The target is a helix-turn-helix protein from Caudoviricetes, the tailed viruses of bacteria, and the sequence used may be a single domain. Its binding site is mostly helical, with a charged, lysine-rich region near the N-terminus and a more hydrophobic, tyrosine-bearing face near the C-terminus.

Target sequence: MDAKDLIKVINNTFDCNIKSTSRKRELVENRIIYAKIMHNTNIFTLSKIASYIDKDHATIIHYLKQHDNFFKYDDFYKTKYKKIQSLINDYKANYLKELNKCEFKVLRYETE

The starting binder is an antibody Fv: VH: QITLKESGPTLVKPTQTLTLTCSFSGFSLTEPLEGVGWIRQPPGKALEWLALIDAVNRKSHTTSLKTRLTISKDTSKNQVVLTMTNMDPVDTATYYCARSRVTMVGNILPPDIWGQGTTVTVSS VL: ELVLTQPPSVSAAPGQKVTISCSGSSSKFADEDVSWYQQLPGTAPKLLIYDNMMRPSGIPDRFSGSKSGTSATLGITGLQTGDEADYYCGTEDESLRQWVFGGGTELTVL

Predicted starting complex, target first:
């Protein structure tokens, strides 16, 4: 998962800019969603995750803790998170289907 | 170590079709998010991006030359081919291929590793 | 289409600092990330900066990048005669799914 793709999906879905300095609750929630999804990939350090949205390592630690609480107790946040996760999963599934079409075609010619 | 190298004719007559091949190693167009693009530079002038093809066969071409450009790949040979029709003396340039990753949703990332370039002269 | 505008040339003495600007013709450029390339005479371009301010491995920290709104800037401190080159900005035109380069800036170190 590329950070640029996730940032653009979140910004377009919620009509916002998560790189901004605003502390508005709605925007902080969108940054928390970004941080949790990026962390779940197990590819990026917390410092790297923070850098893509102009934040620091400590901010991401706080976002991950807030995610656990919001996801458990805030139905609106939970709905927002699930929407973004579903969109990302759909993009990933479609990309893998297209990539497999190319690899399958090459493999068929080689084996036949 | 990723490397790319351009090959093709160095001299082309006006109206002919130019075919350039990019041979690369250190990555494959069977790998996710990989892509190869073409850029040219007329003598003493600015870089001009031409076209790109990626691992899922998405293609993009600069608008001004779209009707003259065709890009294709041979994944088994680690090659990308650019074809440009109806060559004119103004198309005289150094032609580069470069690795350029492409995101899952199709955003083009910066050309980051370049070939040495090949100079093509269009003259009668 | 997005057009990136750079000054044709800049110059400064060894040891000084220079900046090279890159302006986008569309307000949508504010949402795109900028890359910078160095092209030494007779060579292929080399990526200096990506994602507005990130340096690839091997690029010294005297090269820096920044972006604000529709304007991006490459900064070079401690100028050396070996920095004499052409410099290009580049970005994606997302609406067309195309890459675009600026017109280039010739840096002379005097």
């Amino acid at each position: 998962m590329d950070a640029k793709d996730l940032i653009k999906v979140i910004n377009n879905t919620f009509d916002c800019n998560i790189k901004s300095t605003s502390r508005k609750r709605e925007l902080v929630e969108n940054r928390i969603i970004y941080a949790k999804i990026m962390h779940n990939t197990n590819i990026f350090t917390l410092s790297k995750i923070a850098s893509y949205i102009d934040k620091d390592h400590a901010t991401i630690i706080h976002y991950l803790k807030q995610h656990d609480n919001f996801f458990k107790y805030d139905d609106f946040y939970k709905t927002k998170y699930k929407k973004i996760q579903s969109l990302i999963n759909d993009y990933k599934a479609n990309y893998l289907k297209e990539l497999n079409k190319c690899e399958f075609k090459v493999l068929r010619y080689e084996t036949e | 170590q990723i490397t790319l190298k351009e090959s093709g004719p160095t001299l082309v007559k006006p109206t002919q079709t130019l075919t350039l091949t990019c041979s690369f190693s250190g990555f494959s167009l069977t790998e996710p998010l990989e892509g190869v693009g073409w850029i040219r530079q007329p003598p003493g002038k600015a870089l001009e991006w031409l076209a790109l093809i990626d691992a899922v066969n998405r293609k993009s071409h600069t608008t001004s030359l779209k009707t003259r450009l065709t890009i294709s790949k041979d994944t088994s040979k680690n090659q990308v081919v650019l074809t440009m029709t109806n060559m004119d003396p103004v198309d005289t340039a150094t032609y580069y291929c470069a690795r350029s990753r492409v995101t899952m949703v199709g955003n083009i990332l910066p050309p980051d590793i370049w070939g040495q370039g090949t100079t093509v002269t269009v003259s009668s | 289409e997005l057009v990136l505008t750079q000054p044709p040339s800049v110059s400064a003495a060894p040891g000084q600092k220079v900046t090279i600007s890159c302006s986008g013709s569309s307000s949508k450029f504010a949402d795109e990330d900028v890359s910078w390339y160095q092209q030494l005479p007779g060579t292929a371009p080399k990526l200096l900066i990506y994602d507005n301010m990130m340096r690839p491995s091997g690029i010294p920290d005297r090269f820096s990048g920044s972006k604000s709104g529709t304007s991006a800037t490459l900064g070079i401190t401690g100028l050396q005669t070996g920095d004499e080159a052409d410099y290009y900005c580049g970005t994606e035109d997302e609406s067309l799914r195309q890459w675009v380069f600026g017109g280039g800036t010739e840096l002379t170190v005097l």

Numbering is sequential along each chain. Binder residues are labelled heavy-chain or light-chain, and unlabelled residues are the target's. All structures and binding changes here are computed predictions, not experimental observations.

At the start, heavy-chain P32, L33 and V56 cover the patch formed by Y95, E98 and L99. Heavy-chain T103, M104 and V105 span the site from D2 and D5 to Y91, K92 and Y95, while acidic light-chain residues pair with K4, K8 and K19. Each mutant is made from and compared with the template, the best design so far.

Heavy-chain N57V, in CDR-H2, is expected to enhance affinity. Neither asparagine nor valine holds a steady target contact, but neighbouring heavy-chain R58 now rests against Y95. The benefit may therefore be indirect, with the β-branched valine influencing the loop's shape. This mutant becomes the template.

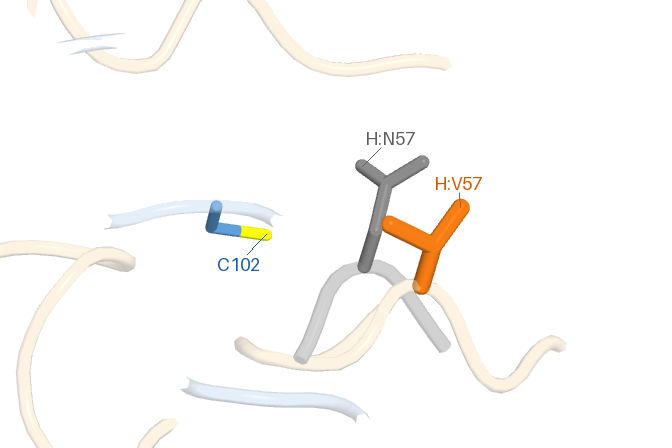
Heavy-chain N57V is shown with target C102, with the old side chain in gray, the new one in orange and the target in blue. These views use one predicted model apiece and draw its polar contacts as dashes; the text goes by what most predictions agree on, which may be fewer bonds.

With heavy-chain R58K, also in CDR-H2, predicted affinity falls sharply. The arginine lies against Y95, whereas the lysine mutant cannot be placed reliably on the target. Lysine keeps the charge but lacks the flat guanidinium group, which may matter for meeting the ring or supporting the loop. The template keeps arginine.

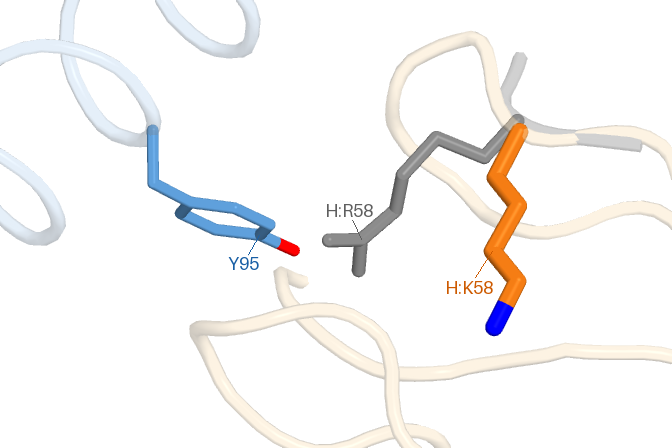
Heavy-chain R58K is overlaid on the template's pose beside Y95.

Combining heavy-chain M104K in CDR-H3 with light-chain E92Q in CDR-L3 is computed to be very unfavorable. In the template, the methionine contacts K92 and Y95 and hydrogen-bonds to D5 through its backbone, and the glutamate forms a salt bridge with K8. The mutant has no dependable pose and is dropped. A positive charge beside K92 or the loss of a negative one beside K8 could each be responsible.

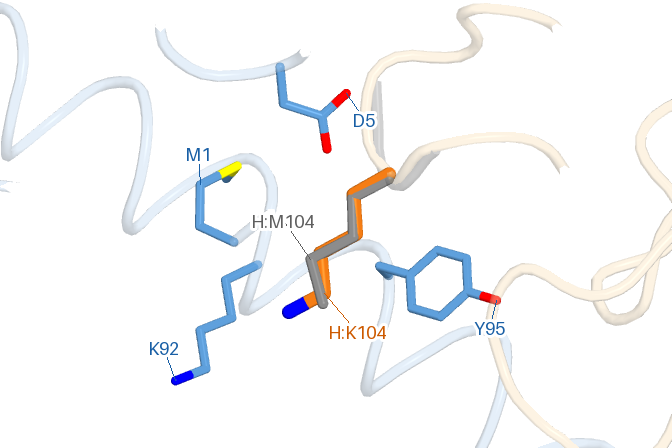
Heavy-chain M104K is laid onto the template's pose among M1, D5, K92 and Y95.

Computed binding goes up substantially with heavy-chain V105L in CDR-H3. Like valine, leucine sits against D5 and Y91, and its backbone adds a hydrogen bond to D5. The binder also shifts: light-chain D51 gains a hydrogen bond to Y52, while heavy-chain R58, N107 and L109 lose their packing with Y95, K8 and K4, respectively. The longer side chain plausibly seats the Fv better overall, and it is carried forward.

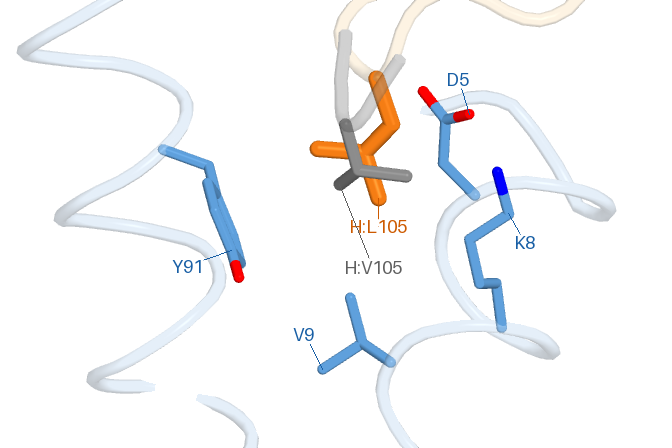
Heavy-chain V105L appears with D5, K8, V9 and Y91.

Heavy-chain K59Y leaves predicted affinity about the same. This CDR-H2 position makes no lasting target contact with either side chain, which may be why trading a charge for a ring matters little. The template is unchanged.

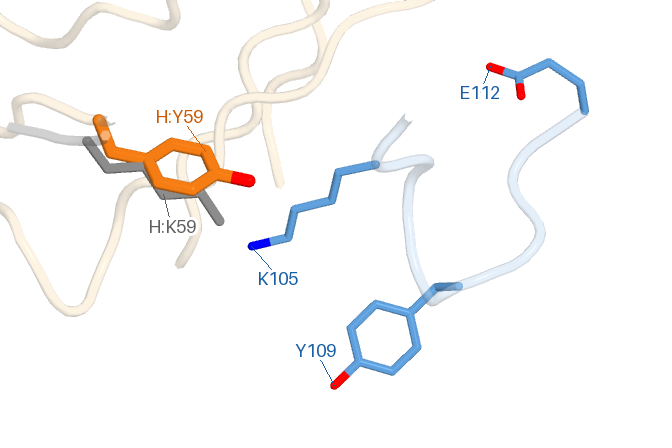
Heavy-chain K59Y is drawn with target K105, Y109 and E112.

For heavy-chain M104L, computed binding holds roughly level. Leucine reproduces methionine's contacts with M1, Y91, K92 and Y95, as well as the backbone hydrogen bond to D5. Either medium-sized hydrophobic side chain seems to fill this space, and methionine stays.

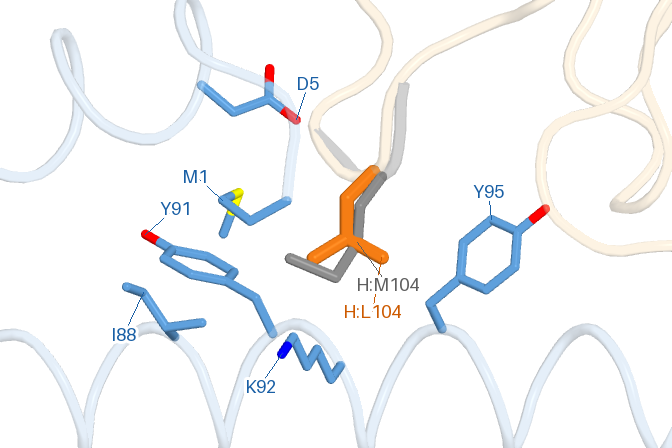
Heavy-chain M104L is shown among M1, D5, I88, Y91, K92 and Y95.

Heavy-chain L105N and N107D, both in CDR-H3, are together expected to reduce affinity greatly. The template's leucine touches D5 and Y91, and its asparagine hydrogen-bonds to D5, but no trustworthy pose emerges for the mutant. A polar group may suit Y91 poorly, and the new carboxylate could repel D5, though this pair cannot separate the effects. The template stands.

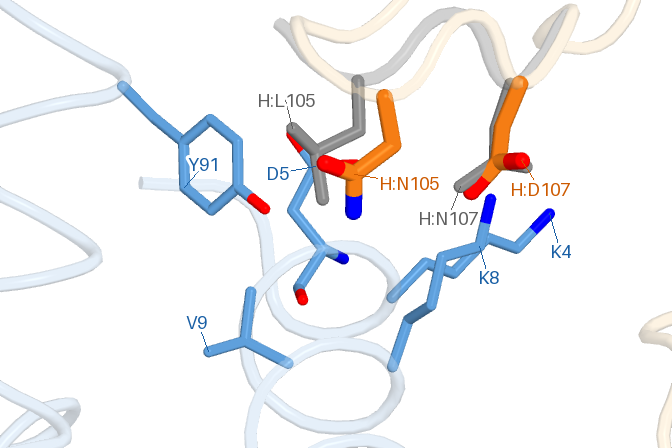
Heavy-chain L105N and N107D are overlaid on the template's pose with K4, D5, K8, V9 and Y91.

Predicted affinity falls with heavy-chain P32N in CDR-H1. Proline fits against L99, while asparagine only grazes Y95 and L99, suggesting that this spot prefers the rigid, nonpolar ring. Light-chain D33 gains a salt bridge with K19 and light-chain E94 gains packing with K8, evidently without making up the difference. Proline is retained.

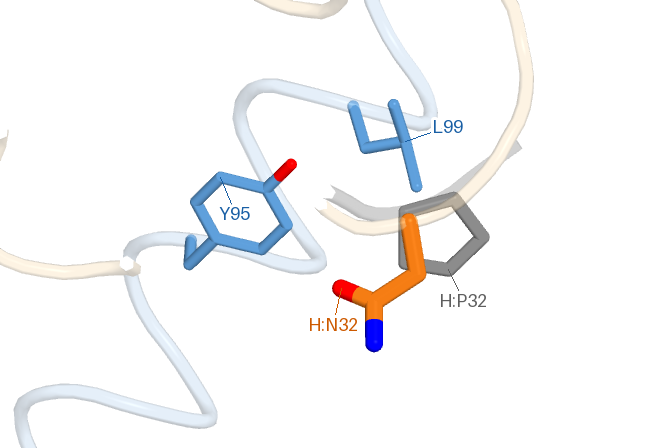
Heavy-chain P32N is shown beside Y95 and L99.

When heavy-chain R58G is paired with heavy-chain K59N, computed binding goes down steeply. In this template the arginine only brushes Y95 and the lysine has no steady partner, so their contacts do not explain why the mutant lacks a reliable pose. Glycine might loosen CDR-H2, but neither replacement is tested alone, and neither is kept.

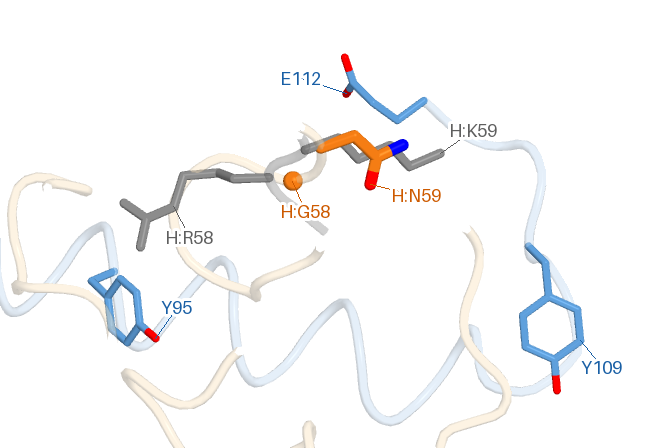
Heavy-chain R58G and K59N are laid onto the template's pose with Y95, Y109 and E112.

Light-chain M54W, in CDR-L2, is computed to be favorable. Methionine scarcely reaches K48, whereas tryptophan spreads over S47, K48 and S51 and hydrogen-bonds to S51. Light-chain Y50, in the framework, also gains packing and a hydrogen bond with K48. The broad indole, with its polar NH, appears well suited to a surface of serines and a lysine's hydrocarbon stem. It joins the template.

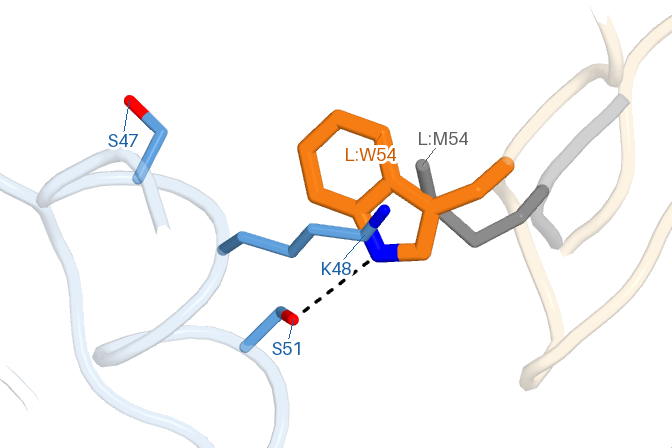
Light-chain M54W appears with S47, K48 and S51.

With heavy-chain V56I in CDR-H2 and heavy-chain N107D in CDR-H3, predicted affinity rises. Isoleucine brings an extra carbon to the same partners, Y95, E98 and L99. Aspartate stays against K4 and exchanges asparagine's hydrogen bonds to D5 and K8 for a salt bridge with K8, despite lying near the like-charged D5. Heavy-chain M104 also gains packing with D5.

Either replacement could supply the gain, and both are carried forward. Since aspartate is tolerated here, heavy-chain L105N becomes the likelier cause of the earlier pair's decline.

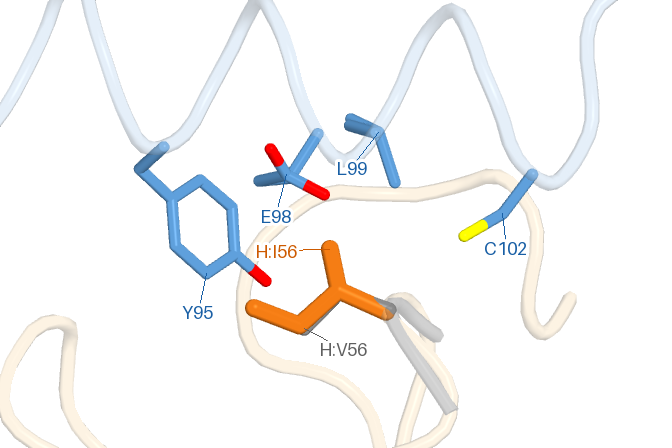
Heavy-chain V56I is shown with Y95, E98, L99 and C102.

On its own, heavy-chain M104K is expected to reduce affinity severely. Methionine is by now nestled among D5, Y91, K92 and Y95, and with lysine the complex has no well-defined pose. Given that leucine is tolerated, the probable cost is burying a charge between two tyrosines and next to K92. Methionine remains.

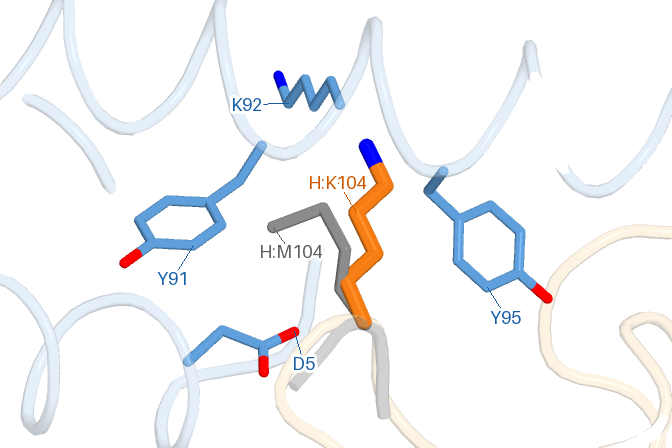
Heavy-chain M104K is overlaid on the template's pose with D5, Y91, K92 and Y95.

Heavy-chain L105Y is computed to be unfavorable. Tyrosine preserves leucine's contacts with D5, K8 and Y91, reaches V9 and hydrogen-bonds to Y91, and light-chain D31 gains a backbone hydrogen bond with K19. However, heavy-chain D107 loses its packing with K4, as does light-chain E94 with K8. The bulky ring may disturb the surrounding fit more than its added contacts repay, and the template keeps leucine.

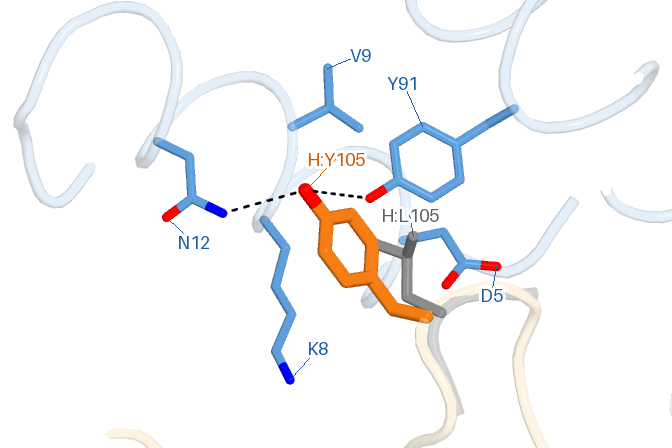
Heavy-chain L105Y is drawn with D5, K8, V9, N12 and Y91.

Predicted affinity hardly moves with light-chain E32D in CDR-L1. Glutamate has only a glancing contact with K4, and the shorter aspartate has no stable one. Light-chain D31 and D33 pick up a backbone hydrogen bond and a salt bridge with K19, respectively, without a clear net benefit. The replacement is not adopted.

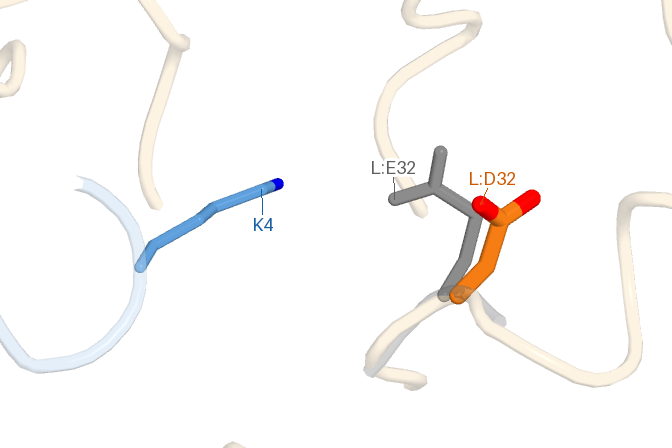
Light-chain E32D is shown with K4.

For heavy-chain I56K with light-chain D31E, computed binding goes down. Lysine still meets Y95, E98 and L99, but may suit this largely nonpolar patch less well than isoleucine. In CDR-L1, aspartate skims N17 and K19 while glutamate skims only K19, and elsewhere light-chain E94 loses its packing with K8. The decline cannot be assigned to one replacement, and both are set aside.

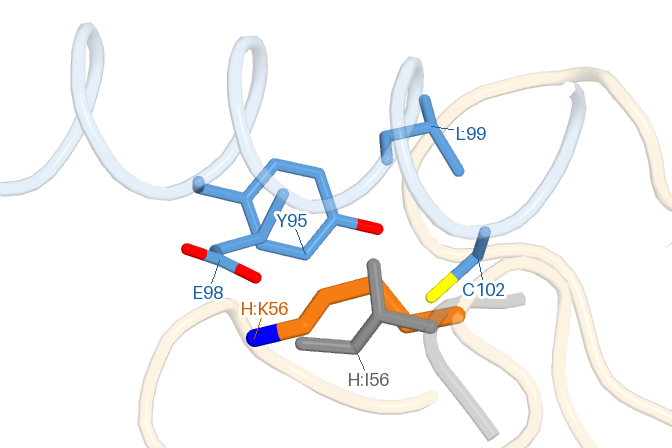
Heavy-chain I56K appears with Y95, E98, L99 and C102.

Heavy-chain T30S and L33F, both in CDR-H1, are together computed to be about neutral. Serine gives up threonine's contact with E103 and only just reaches L99, while phenylalanine retains leucine's packing and backbone hydrogen bond with Y95. Both effects may be small, or they may cancel. The template stays as it is.

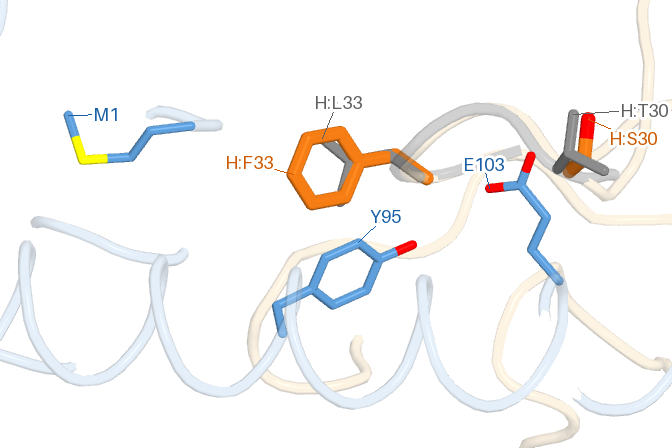
Heavy-chain T30S and L33F are shown with M1, Y95 and E103.

The best design overall carries heavy-chain V56I, N57V, V105L and N107D with light-chain M54W. Its predicted affinity is far above that of the start, and its interface is modelled with confidence.

Final sequence: VH: QITLKESGPTLVKPTQTLTLTCSFSGFSLTEPLEGVGWIRQPPGKALEWLALIDAIVRKSHTTSLKTRLTISKDTSKNQVVLTMTNMDPVDTATYYCARSRVTMLGDILPPDIWGQGTTVTVSS VL: ELVLTQPPSVSAAPGQKVTISCSGSSSKFADEDVSWYQQLPGTAPKLLIYDNMWRPSGIPDRFSGSKSGTSATLGITGLQTGDEADYYCGTEDESLRQWVFGGGTELTVL

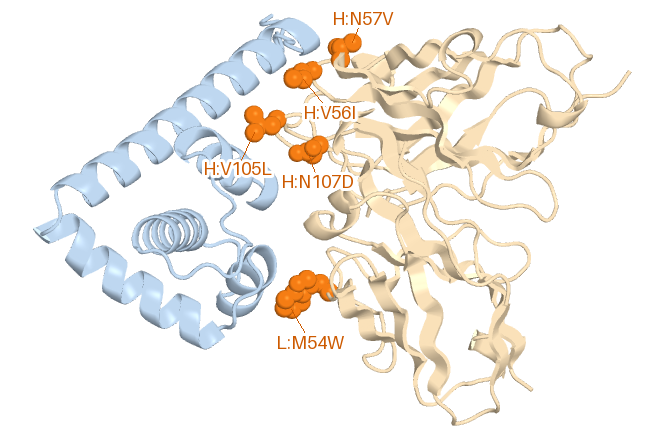
The whole final complex shows the target in pale blue and the binder in pale orange, with side chains that differ from the start as orange spheres.

Against this target, the predictions favor a CDR-H3 that hydrogen-bonds to D5 through heavy-chain positions 103 to 105 and lays nonpolar side chains along Y91, K92 and Y95. Methionine or leucine serves at heavy-chain 104, and leucine outperforms valine and tyrosine at heavy-chain 105. The helical face from Y95 to C102 is best covered by hydrophobic residues, here heavy-chain P32, L33, I56 and V57, the last of which contacts C102 in the final model. Heavy-chain R58 appears worth keeping despite its sparse contact.

Around this core, the predictions favor tryptophan at light-chain 54 over S47, K48 and S51, with light-chain Y50 and D51 hydrogen-bonding to K48 and Y52. They also favor acidic partners for K4 and K8, supplied by heavy-chain D107 and light-chain E92 and E94, although none is tested alone. They argue against lysine at heavy-chain 58 or 104, asparagine at heavy-chain 32 and tyrosine at heavy-chain 105. On the weaker evidence of paired replacements, they also discourage lysine at heavy-chain 56, glycine at heavy-chain 58 and asparagine at heavy-chain 105.